# Changing a minibinder against Xanthomonadales UreE

The target is the urease accessory protein UreE from Xanthomonadales.

Target sequence: MAGKTGHYQTMSRSLPPDASPALLRVSHHQVAADTAIQASPLALPLAARQRSRLRWRLPDRREIAWVLPAGTRLQPGDLLIIDAGQRFRIEAATEHVLRIRADTPQALARAAYHLGNRHVPVEVGRDYLAIEPDPVLRDMLDQLGVHCQAMQAPFQPEHGAYGGGHRHGHEASFKEDYALAQALFVSHQAEHP

Starting binder: MSEEDREEEKEEKIARIERYLSRIDGLIQEVASTSSPEDRAQARRMIIQYMRHIGRDLRKIAE

Co-folded model of the target and the binder:
């Protein structure tokens, strides 16, 4: 039986790259990567680091996109690895924050308590707190007698004390487990708008 | 102002509204669960403040 040679198109489908930016598709996310590994910086604000699926525009106009398991959150120091082996190290981008200072350590601790009680993501600094800017929380903090200042800074709020990752609030009780389940549910809904 | 700048401002307002709605959801849970009348009253006031900010942002998106 003679084999039929079908019309084989050897015509190249790969056109020369135009001026359009390429899409970099993430194939692997490495948690808490060794700092000795060389990687290009990828500065992301908190909102982007909390997305398990996102398309993000780089300064050079290329786009990077990731689709990770639901509930995955990116942390500074993590790596995103592209199919071609290119690596990006997550950094906390400078963003608009509300910086909180107080005249006494006790006043600052009270502010942290009230923010935590309402499940506000809080960065705990050496002598300050920081939150995402919020006029209602600012009014509450003013009533507590602490000093609030809007500024530009990296934002890295506190995560669970037991290394459970993306939990809000305390992790040792049934209520804390229930709150975590609600947070994961809300994050999943935000990822599927 | 460019069309891209206007679209970015609209997206920022929408994201802010979503954050405020999330805050309201938590405050409603607090109103329902707290035993402190003072904390409950504060949570209610904060809810109302968030609703006012949302309303302002929505009007700016419409025009």
């Amino acid at each position: 039986m003679a084999g039929k040679t079908g019309h084989y198109q050897t015509m190249s489908r790969s056109l020369p790259p135009d001026a359009s930016p390429a899409l970099l598709r993430v194939s692997h996310h490495q948690v808490a990567a060794d700092t000795a590994i060389q990687a290009s910086p990828l500065a992301l604000p908190l909102a982007a680091r909390q997305r398990s699926r996102l398309r993000w525009r780089l300064p050079d106009r290329r786009e990077i996109a990731w689709v990770l398991p639901a509930g995955t959150r990116l942390q500074p120091g993590d790596l995103l690895i592209i199919d071609a082996g290119q690596r990006f190290r997550i950094e906390a981008a400078t963003e608009h924050v509300l910086r909180i200072r107080a005249d006494t350590p006790q006043a600052l601790a009270r502010a942290a308590y009230h923010l935590g009680n309402r499940h506000v993501p809080v960065e705990v600094g050496r002598d300050y707190l920081a939150i995402e800017p919020d006029p209602v929380l600012r009014d509450m903090l003013d009533q507590l007698g602490v000093h609030c200042q809007a500024m530009q800074a990296p934002f890295q709020p506190e995560h669970g004390a037991y290394g459970g990752g993306h939990r809000h609030g305390h992790e040792a009780s049934f209520k804390e487990d229930y709150a975590l389940a609600q947070a994961l549910f809300v994050s999943h809904q935000a990822e599927h708008p | 102002m460019s069309e891209e700048d206007r679209e970015e401002e609209k997206e920022e307002k929408i994201a802010r509204i979503e954050r405020y709605l999330s805050r309201i959801d938590g405050l409603i849970q607090e109103v329902a669960s707290t035993s402190s009348p003072e904390d409950r009253a504060q949570a209610r006031r904060m809810i109302i403040q968030y609703m006012r900010h949302i309303g302002r942002d929505l009007r700016k998106i419409a025009e």

All structures and binding outcomes here are predictions from modeled complexes, not measurements.

## Q42N

Gln42, in the binder's second helix, hydrogen-bonds to target Arg118. Shortening it to asparagine leaves predicted binding essentially unchanged. The binder shifts, and Asn42 makes no lasting contact, so that hydrogen bond appears dispensable. The starting design remains the baseline.

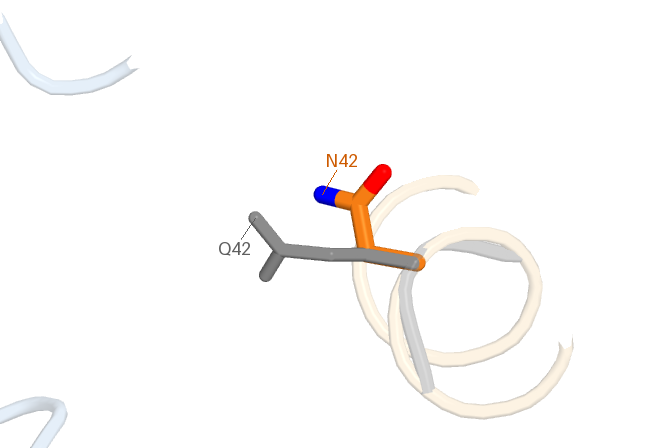
Q42N, with no target residue near enough to draw; close-ups show old side chains in gray, new ones in orange and target residues in blue. Each close-up shows one of several predicted models, with close polar atoms joined by dashes; the text counts only contacts that most of the models share.

## E30Q/Q42R/M46F/Y50H

Binder Glu30, in the first helix, forms a salt bridge with target Arg118, which Gln42 also contacts. In the second helix, Met46 lies against target Arg118, Val136 and Met140, while Tyr50 contacts Val136 and hydrogen-bonds to Asp134.

These changes are expected to reduce affinity greatly and are dropped. The complex cannot be modeled reliably. Removing a negative charge and adding a positive one near Arg118 may be unfavorable, as may reshaping both side chains that cover Val136.

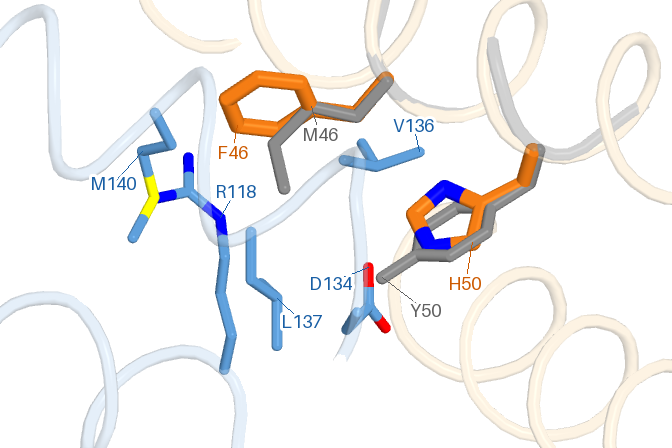
M46F and Y50H placed on the baseline pose, near target Arg118, Asp134, Val136 and Met140.

## G26N

Gly26, in the binder's first helix, has no side chain and no persistent target contact. With asparagine here, predicted binding is improved, and the variant becomes the baseline.

Asn26 rests against target His119, and the binder moves so that its Arg23 also meets target Leu137. A small polar side chain probably helps by reaching surface that glycine leaves uncovered.

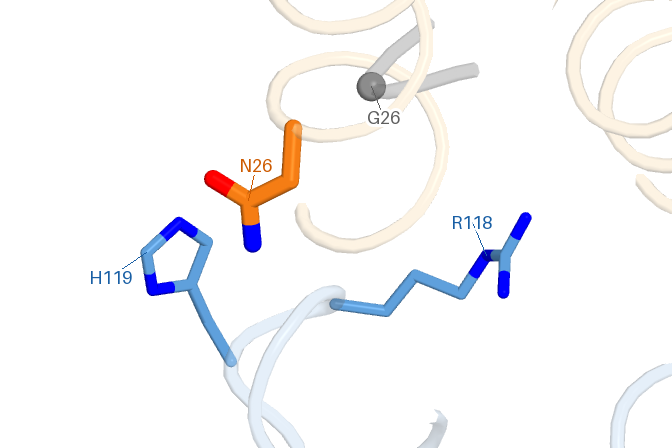
G26N beside target Arg118 and His119.

## M46Q/Y50H

Binder Met46 and Tyr50 both cover target Val136, with Tyr50 also hydrogen-bonding to Asp134. The variant is predicted to bind much more weakly, and the baseline stands.

No dependable complex emerges. Glutamine is more polar than methionine, and histidine is shorter and more polar than tyrosine, so the pair plausibly suits this nonpolar spot poorly. Their separate effects are unknown.

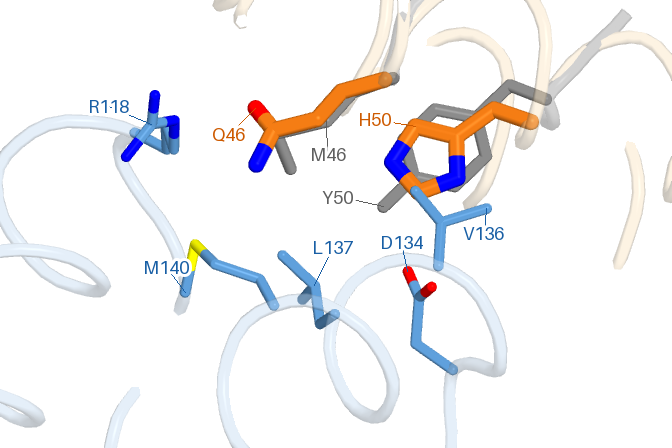
M46Q and Y50H placed on the baseline pose, near target Arg118, Asp134, Val136 and Met140.

## E8R/E11F/R23H/Q49R

In the binder's first helix, Glu8 contacts target His7, Glu11 grazes Tyr8, Gln9 and Thr10, and Arg23 lies against Val120 and Leu137 while pairing with Asp134. Binder Gln49, in the second helix, contacts target Val136 and hydrogen-bonds to Asp139.

The combination is expected to enhance affinity and becomes the baseline. The binder repositions, and Phe11 settles against target Ala47, Ala48, Leu54 and Trp56, a hydrophobic patch where a helix meets strands. Arg49 keeps the Val136 contact and forms a salt bridge with Asp139. These gains probably outweigh the losses: binder Arg8 has no stable partner, His23 only skims the target, and Met46 leaves target Met140. No single change can be credited.

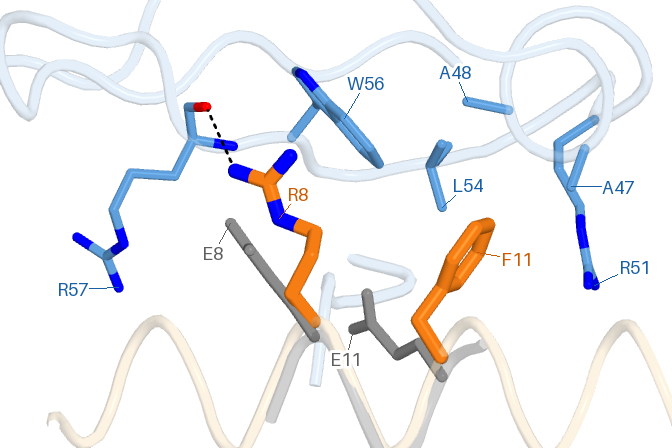
E11F and E8R near target Ala47, Ala48, Leu54, Trp56 and Arg57.

## A15H

Ala15, in the binder's first helix, lightly brushes target Ala47. Histidine leaves predicted binding unchanged and is not kept. With some movement of the binder, His15 sits against Ala47 and hydrogen-bonds to target Glu132. The cost of taking polar groups out of water may offset these contacts.

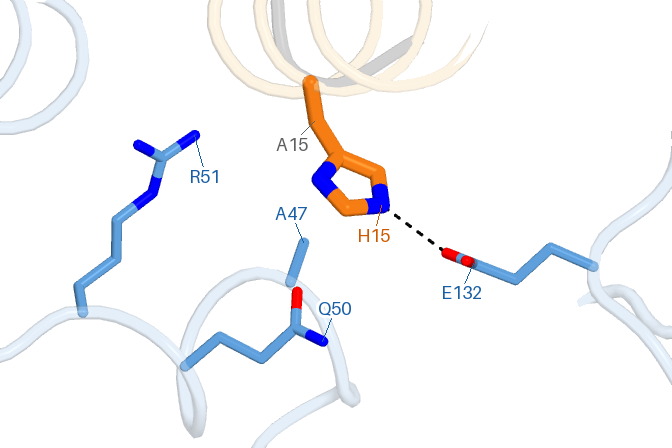
A15H near target Ala47, Gln50, Arg51 and Glu132.

## E4Q/R8E/D25N/R49G

Near the binder's amino terminus, Glu4 contacts target Arg57. Binder Arg8 and Asp25 have no regular partners, while Arg49 engages target Val136 and Asp139.

Predicted binding is sharply reduced, so the baseline is retained. Gly49 cannot form the salt bridge and may destabilize its helix, and Gln4 only grazes Arg57. In the altered pose, binder Met46 regains target Met140, but Phe11 loses Ala47, Ala48 and Trp56. Changes elsewhere can thus dislodge an untouched side chain.

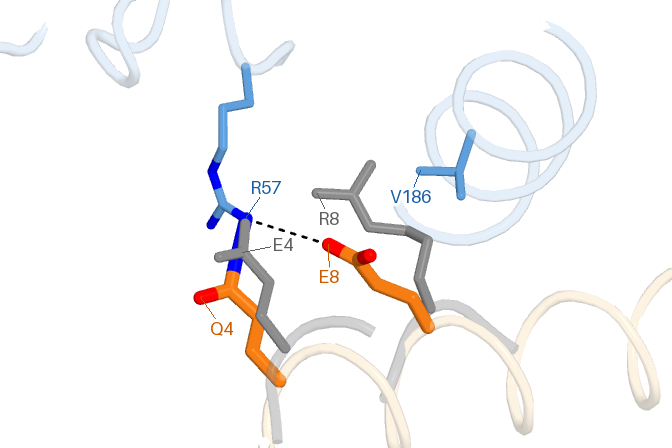
R8E and E4Q, with target Arg57 and Val186.

## E7N/F11P/R19Q/R49K

Binder Glu7 skims target Arg57, and Phe11 occupies the hydrophobic patch. Binder Arg19, in the first helix, forms a salt bridge with target Glu132, as Arg49 does with Asp139.

A large loss of affinity is predicted, and the variant is set aside without a reliable model of its complex. Proline removes the aromatic ring and tends to break helices, while glutamine lacks the charge to pair with Glu132. Both are likelier causes than Lys49, which stays positive.

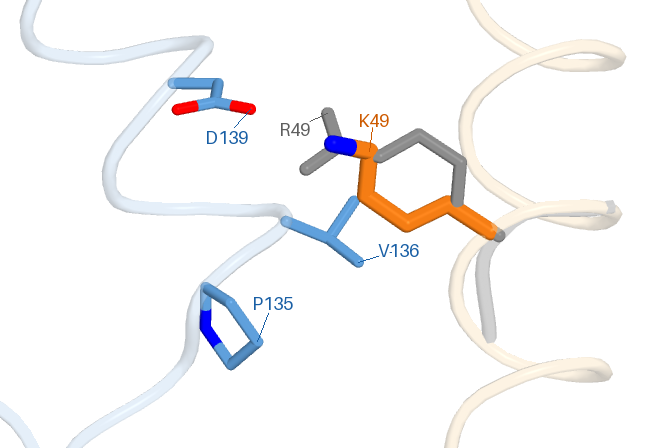
R49K placed on the baseline pose, near target Pro135, Val136 and Asp139.

## E7F

Glu7, early in the binder's first helix, makes only glancing contact with target Arg57. With phenylalanine, expected affinity stays about level, as does the choice of baseline. The binder shifts, but Phe7 finds no lasting partner, suggesting that a ring adds little without a surface to cover.

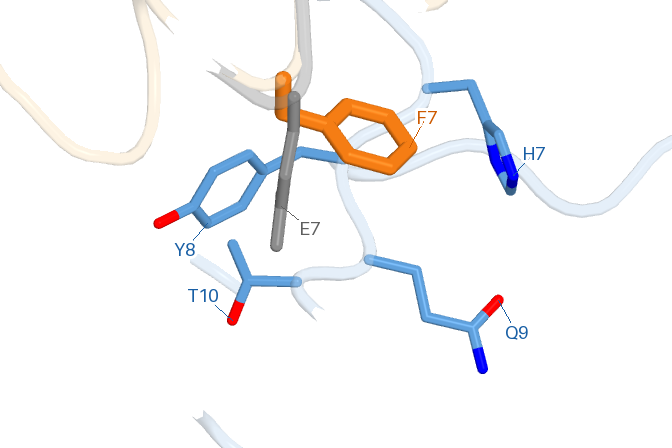
E7F, with target His7, Tyr8, Gln9 and Thr10.

## E12F/L21S

Neither Glu12 nor Leu21, both in the binder's first helix, has a consistent target contact. This variant is predicted to bind more tightly and becomes the baseline.

Phe12 lies against target Pro45 and Ala47, and the adjusted pose lets binder Phe11 reach target Arg51 as well. Ser21 still has no partner. Extending the hydrophobic contact is the likeliest explanation, although neither change is tested alone.

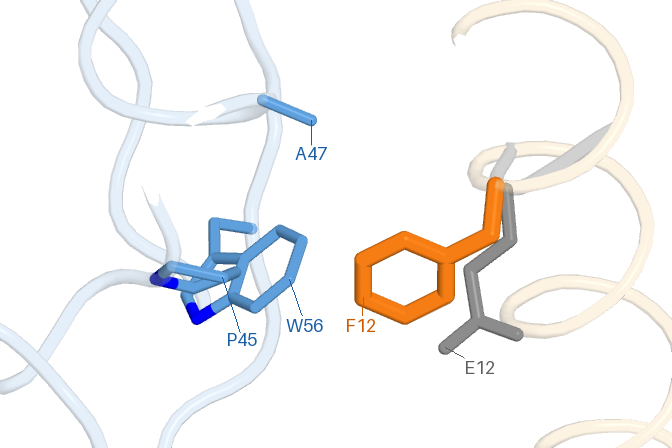
E12F beside target Pro45, Ala47 and Trp56.

## E4I/F11H/S21N/L58A

Binder Glu4 now forms a salt bridge with target Arg57, and Phe11 contacts Ala47, Ala48, Arg51, Leu54 and Trp56. Binder Ser21 and Leu58 make no sustained target contact.

The changes are expected to reduce affinity substantially and are discarded. The binder moves, and neither Ile4 nor His11 holds the target. Binder Phe12 loses target Pro45, and binder Arg8 loses contacts it has acquired with target Trp56 and the Arg57 backbone. Losing a charge pair while making the ring more polar probably loosens this end of the helix.

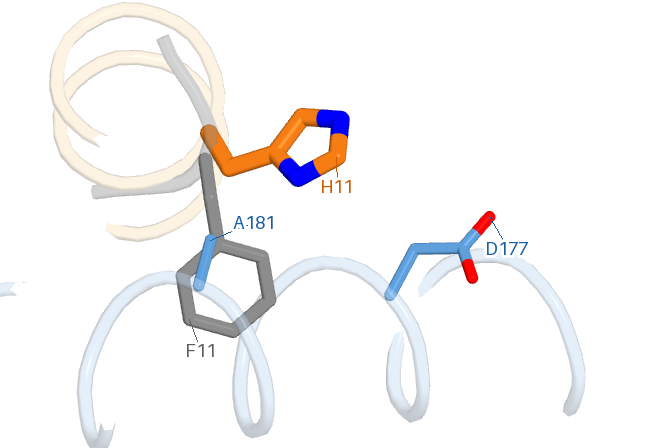
F11H, with target Asp177 and Ala181.

## F11L/R19Y/D25N/Q29F

Binder Phe11 covers the hydrophobic patch, and Arg19 pairs with target Glu132 while hydrogen-bonding to the Pro133 backbone. Binder Asp25 and Gln29 have no stable partners.

Predicted binding is greatly reduced, and the baseline holds. No trustworthy pose is available to explain why. Leucine may cover the patch less fully, and tyrosine cannot replace arginine's salt bridge.

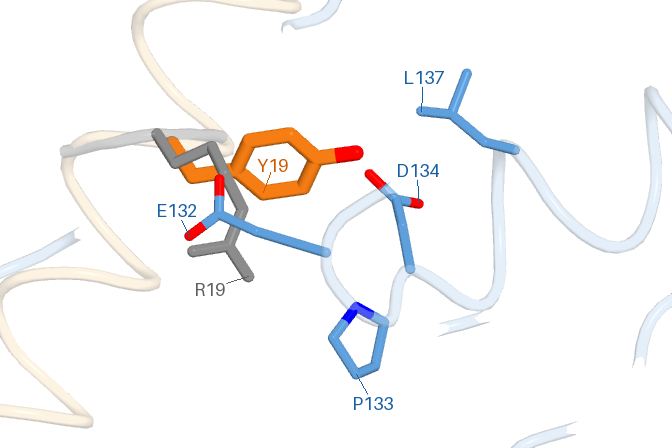
R19Y placed on the baseline pose, near target Glu132, Pro133, Asp134 and Leu137.

## R19Y/L27F

Binder Arg19 engages the target loop at Glu132 and Pro133, while Leu27, farther along the same helix, brushes target Arg118. The variant is predicted to bind far more weakly and is not adopted.

Its placement on the target is uncertain. Because Phe11 is intact here, the result strengthens the case that this acidic loop favors a positive partner, though crowding by Phe27 could also contribute.

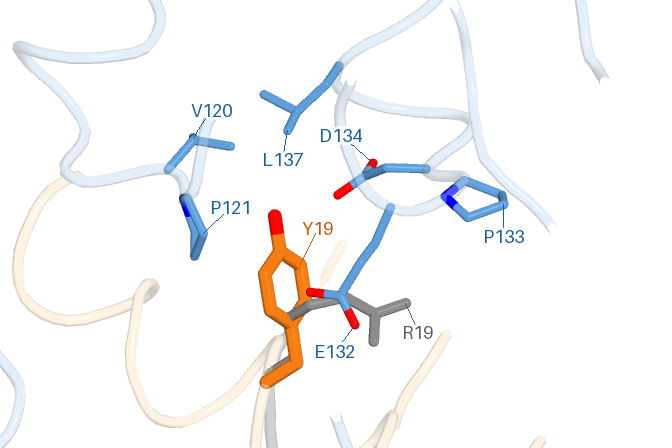
R19Y placed on the baseline pose, near target Val120, Glu132, Pro133 and Asp134.

## A15H/I17V

Binder Ala15 grazes target Ala47, and nearby Ile17 has no persistent target contact. Predicted binding is unchanged, so neither change is kept. His15 contacts Ala47 and hydrogen-bonds to target Glu132, and binder Arg19 adds a salt bridge to target Asp134. Val17 makes no lasting contact. The added interactions bring no evident benefit.

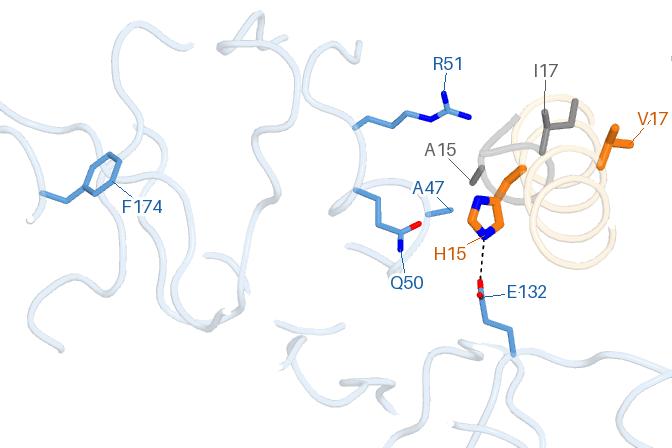
A15H and I17V, with target Ala47, Arg51, Glu132 and Phe174.

## F11S/N26D/I48L/H53G

Binder Phe11 sits on the hydrophobic patch, and Asn26 contacts target His119 and hydrogen-bonds to the Arg118 backbone. In the binder's second helix, His53 rests on target Pro135, while Ile48 has no regular partner.

Expected affinity falls steeply, and the baseline is kept. The complex cannot be modeled with confidence. Serine and glycine remove rings that cover nonpolar surface, and aspartate lacks asparagine's side-chain hydrogen-bond donor, so several losses may combine.

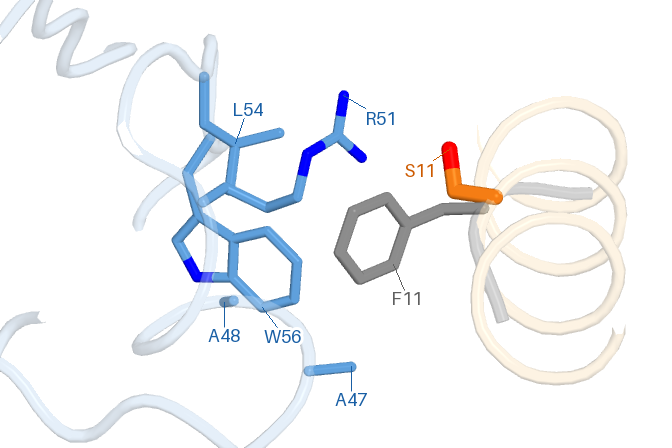
F11S placed on the baseline pose, near target Ala47, Ala48, Arg51, Leu54 and Trp56.

## F11I/R19K/H23Y/D25N

Binder Phe11 contacts the patch around target Trp56, and Arg19 engages Glu132 and Pro133. Binder His23 skims target Val120, Asp134 and Leu137, and Asp25 has no stable contact.

The variant is predicted to bind much more weakly and is dropped. In the shifted complex, Lys19 keeps the Glu132 salt bridge but not the backbone hydrogen bond, and Tyr23 makes only light contacts. Ile11 does not engage the target, hinting that the patch favors a broad, flat ring over a branched hydrophobic side chain.

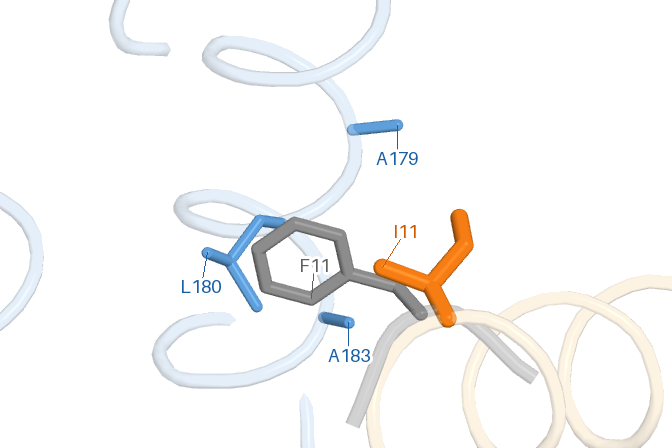
F11I, with target Ala179, Leu180 and Ala183.

## A15H

Binder Ala15, in light contact with target Ala47, is changed alone in the baseline containing Phe12. No appreciable change in affinity is predicted, and alanine stays.

His15 again meets target Ala47 and Glu132. As the binder adjusts, its Arg19 gains a salt bridge with target Asp134 and its Gln42 loses the hydrogen bond to Arg118. Position 15 appears to tolerate either residue.

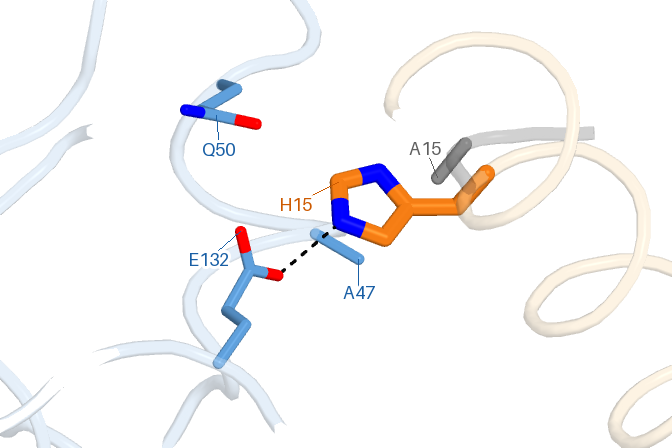
A15H near target Ala47, Gln50 and Glu132.

## I17V

Ile17, in the binder's first helix, has no sustained target contact. Trimming it to valine leaves predicted binding about the same, and the baseline is retained. The binder shifts, but Val17 also finds no partner, consistent with a conservative change outside the interface.

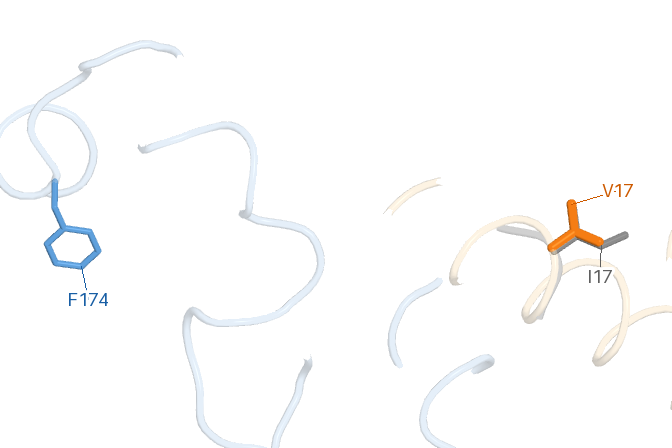
I17V, with target Phe174.

## What the target favors

The best design carries E8R/E11F/E12F/L21S/R23H/G26N/Q49R. It is predicted to bind far more tightly than the starting design, and its interface is modeled with confidence.

Final binder: MSEEDREREKFFKIARIERYSSHIDNLIQEVASTSSPEDRAQARRMIIRYMRHIGRDLRKIAE

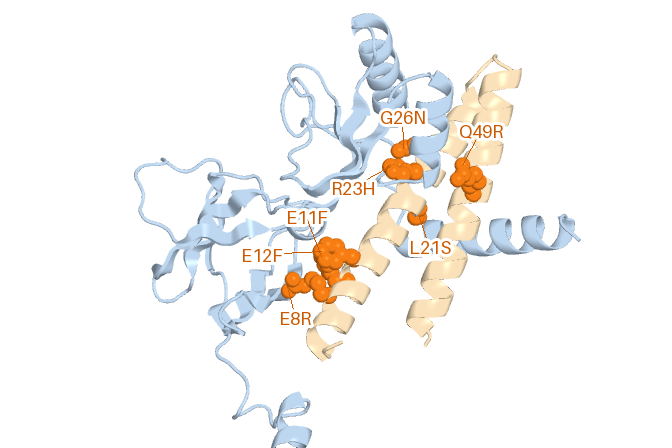
The final complex, with the target in pale blue, the binder in pale orange and side chains that differ from the start as orange spheres.

The predictions favor aromatic rings at binder positions 11 and 12, covering the target patch formed by Pro45, Ala47, Ala48, Leu54 and Trp56. Every variant that replaces Phe11 is predicted to bind much more weakly, although each carries other changes too. Beside this patch, binder Arg8 contacts target Trp56 and the Arg57 backbone.

They also favor complementary charges: binder Glu4 and Glu30 opposite target Arg57 and Arg118, and binder Arg19 and Arg49 opposite target Glu132 and Asp139. A small amide at binder position 26 suits target His119 and the Arg118 backbone, and G26N is the only predicted gain isolated to a single change. On the second helix, binder Met46 and Tyr50 supply nonpolar cover for target Val136, Tyr50 hydrogen-bonds to Asp134, and His53 covers Pro135.

The predictions argue against removing these charge pairs, making the hydrophobic contacts smaller or more polar, and placing proline or glycine at helical contact positions. The changes tried at binder positions 15, 17 and 42 on their own, like a ring at position 7, offer little predicted benefit.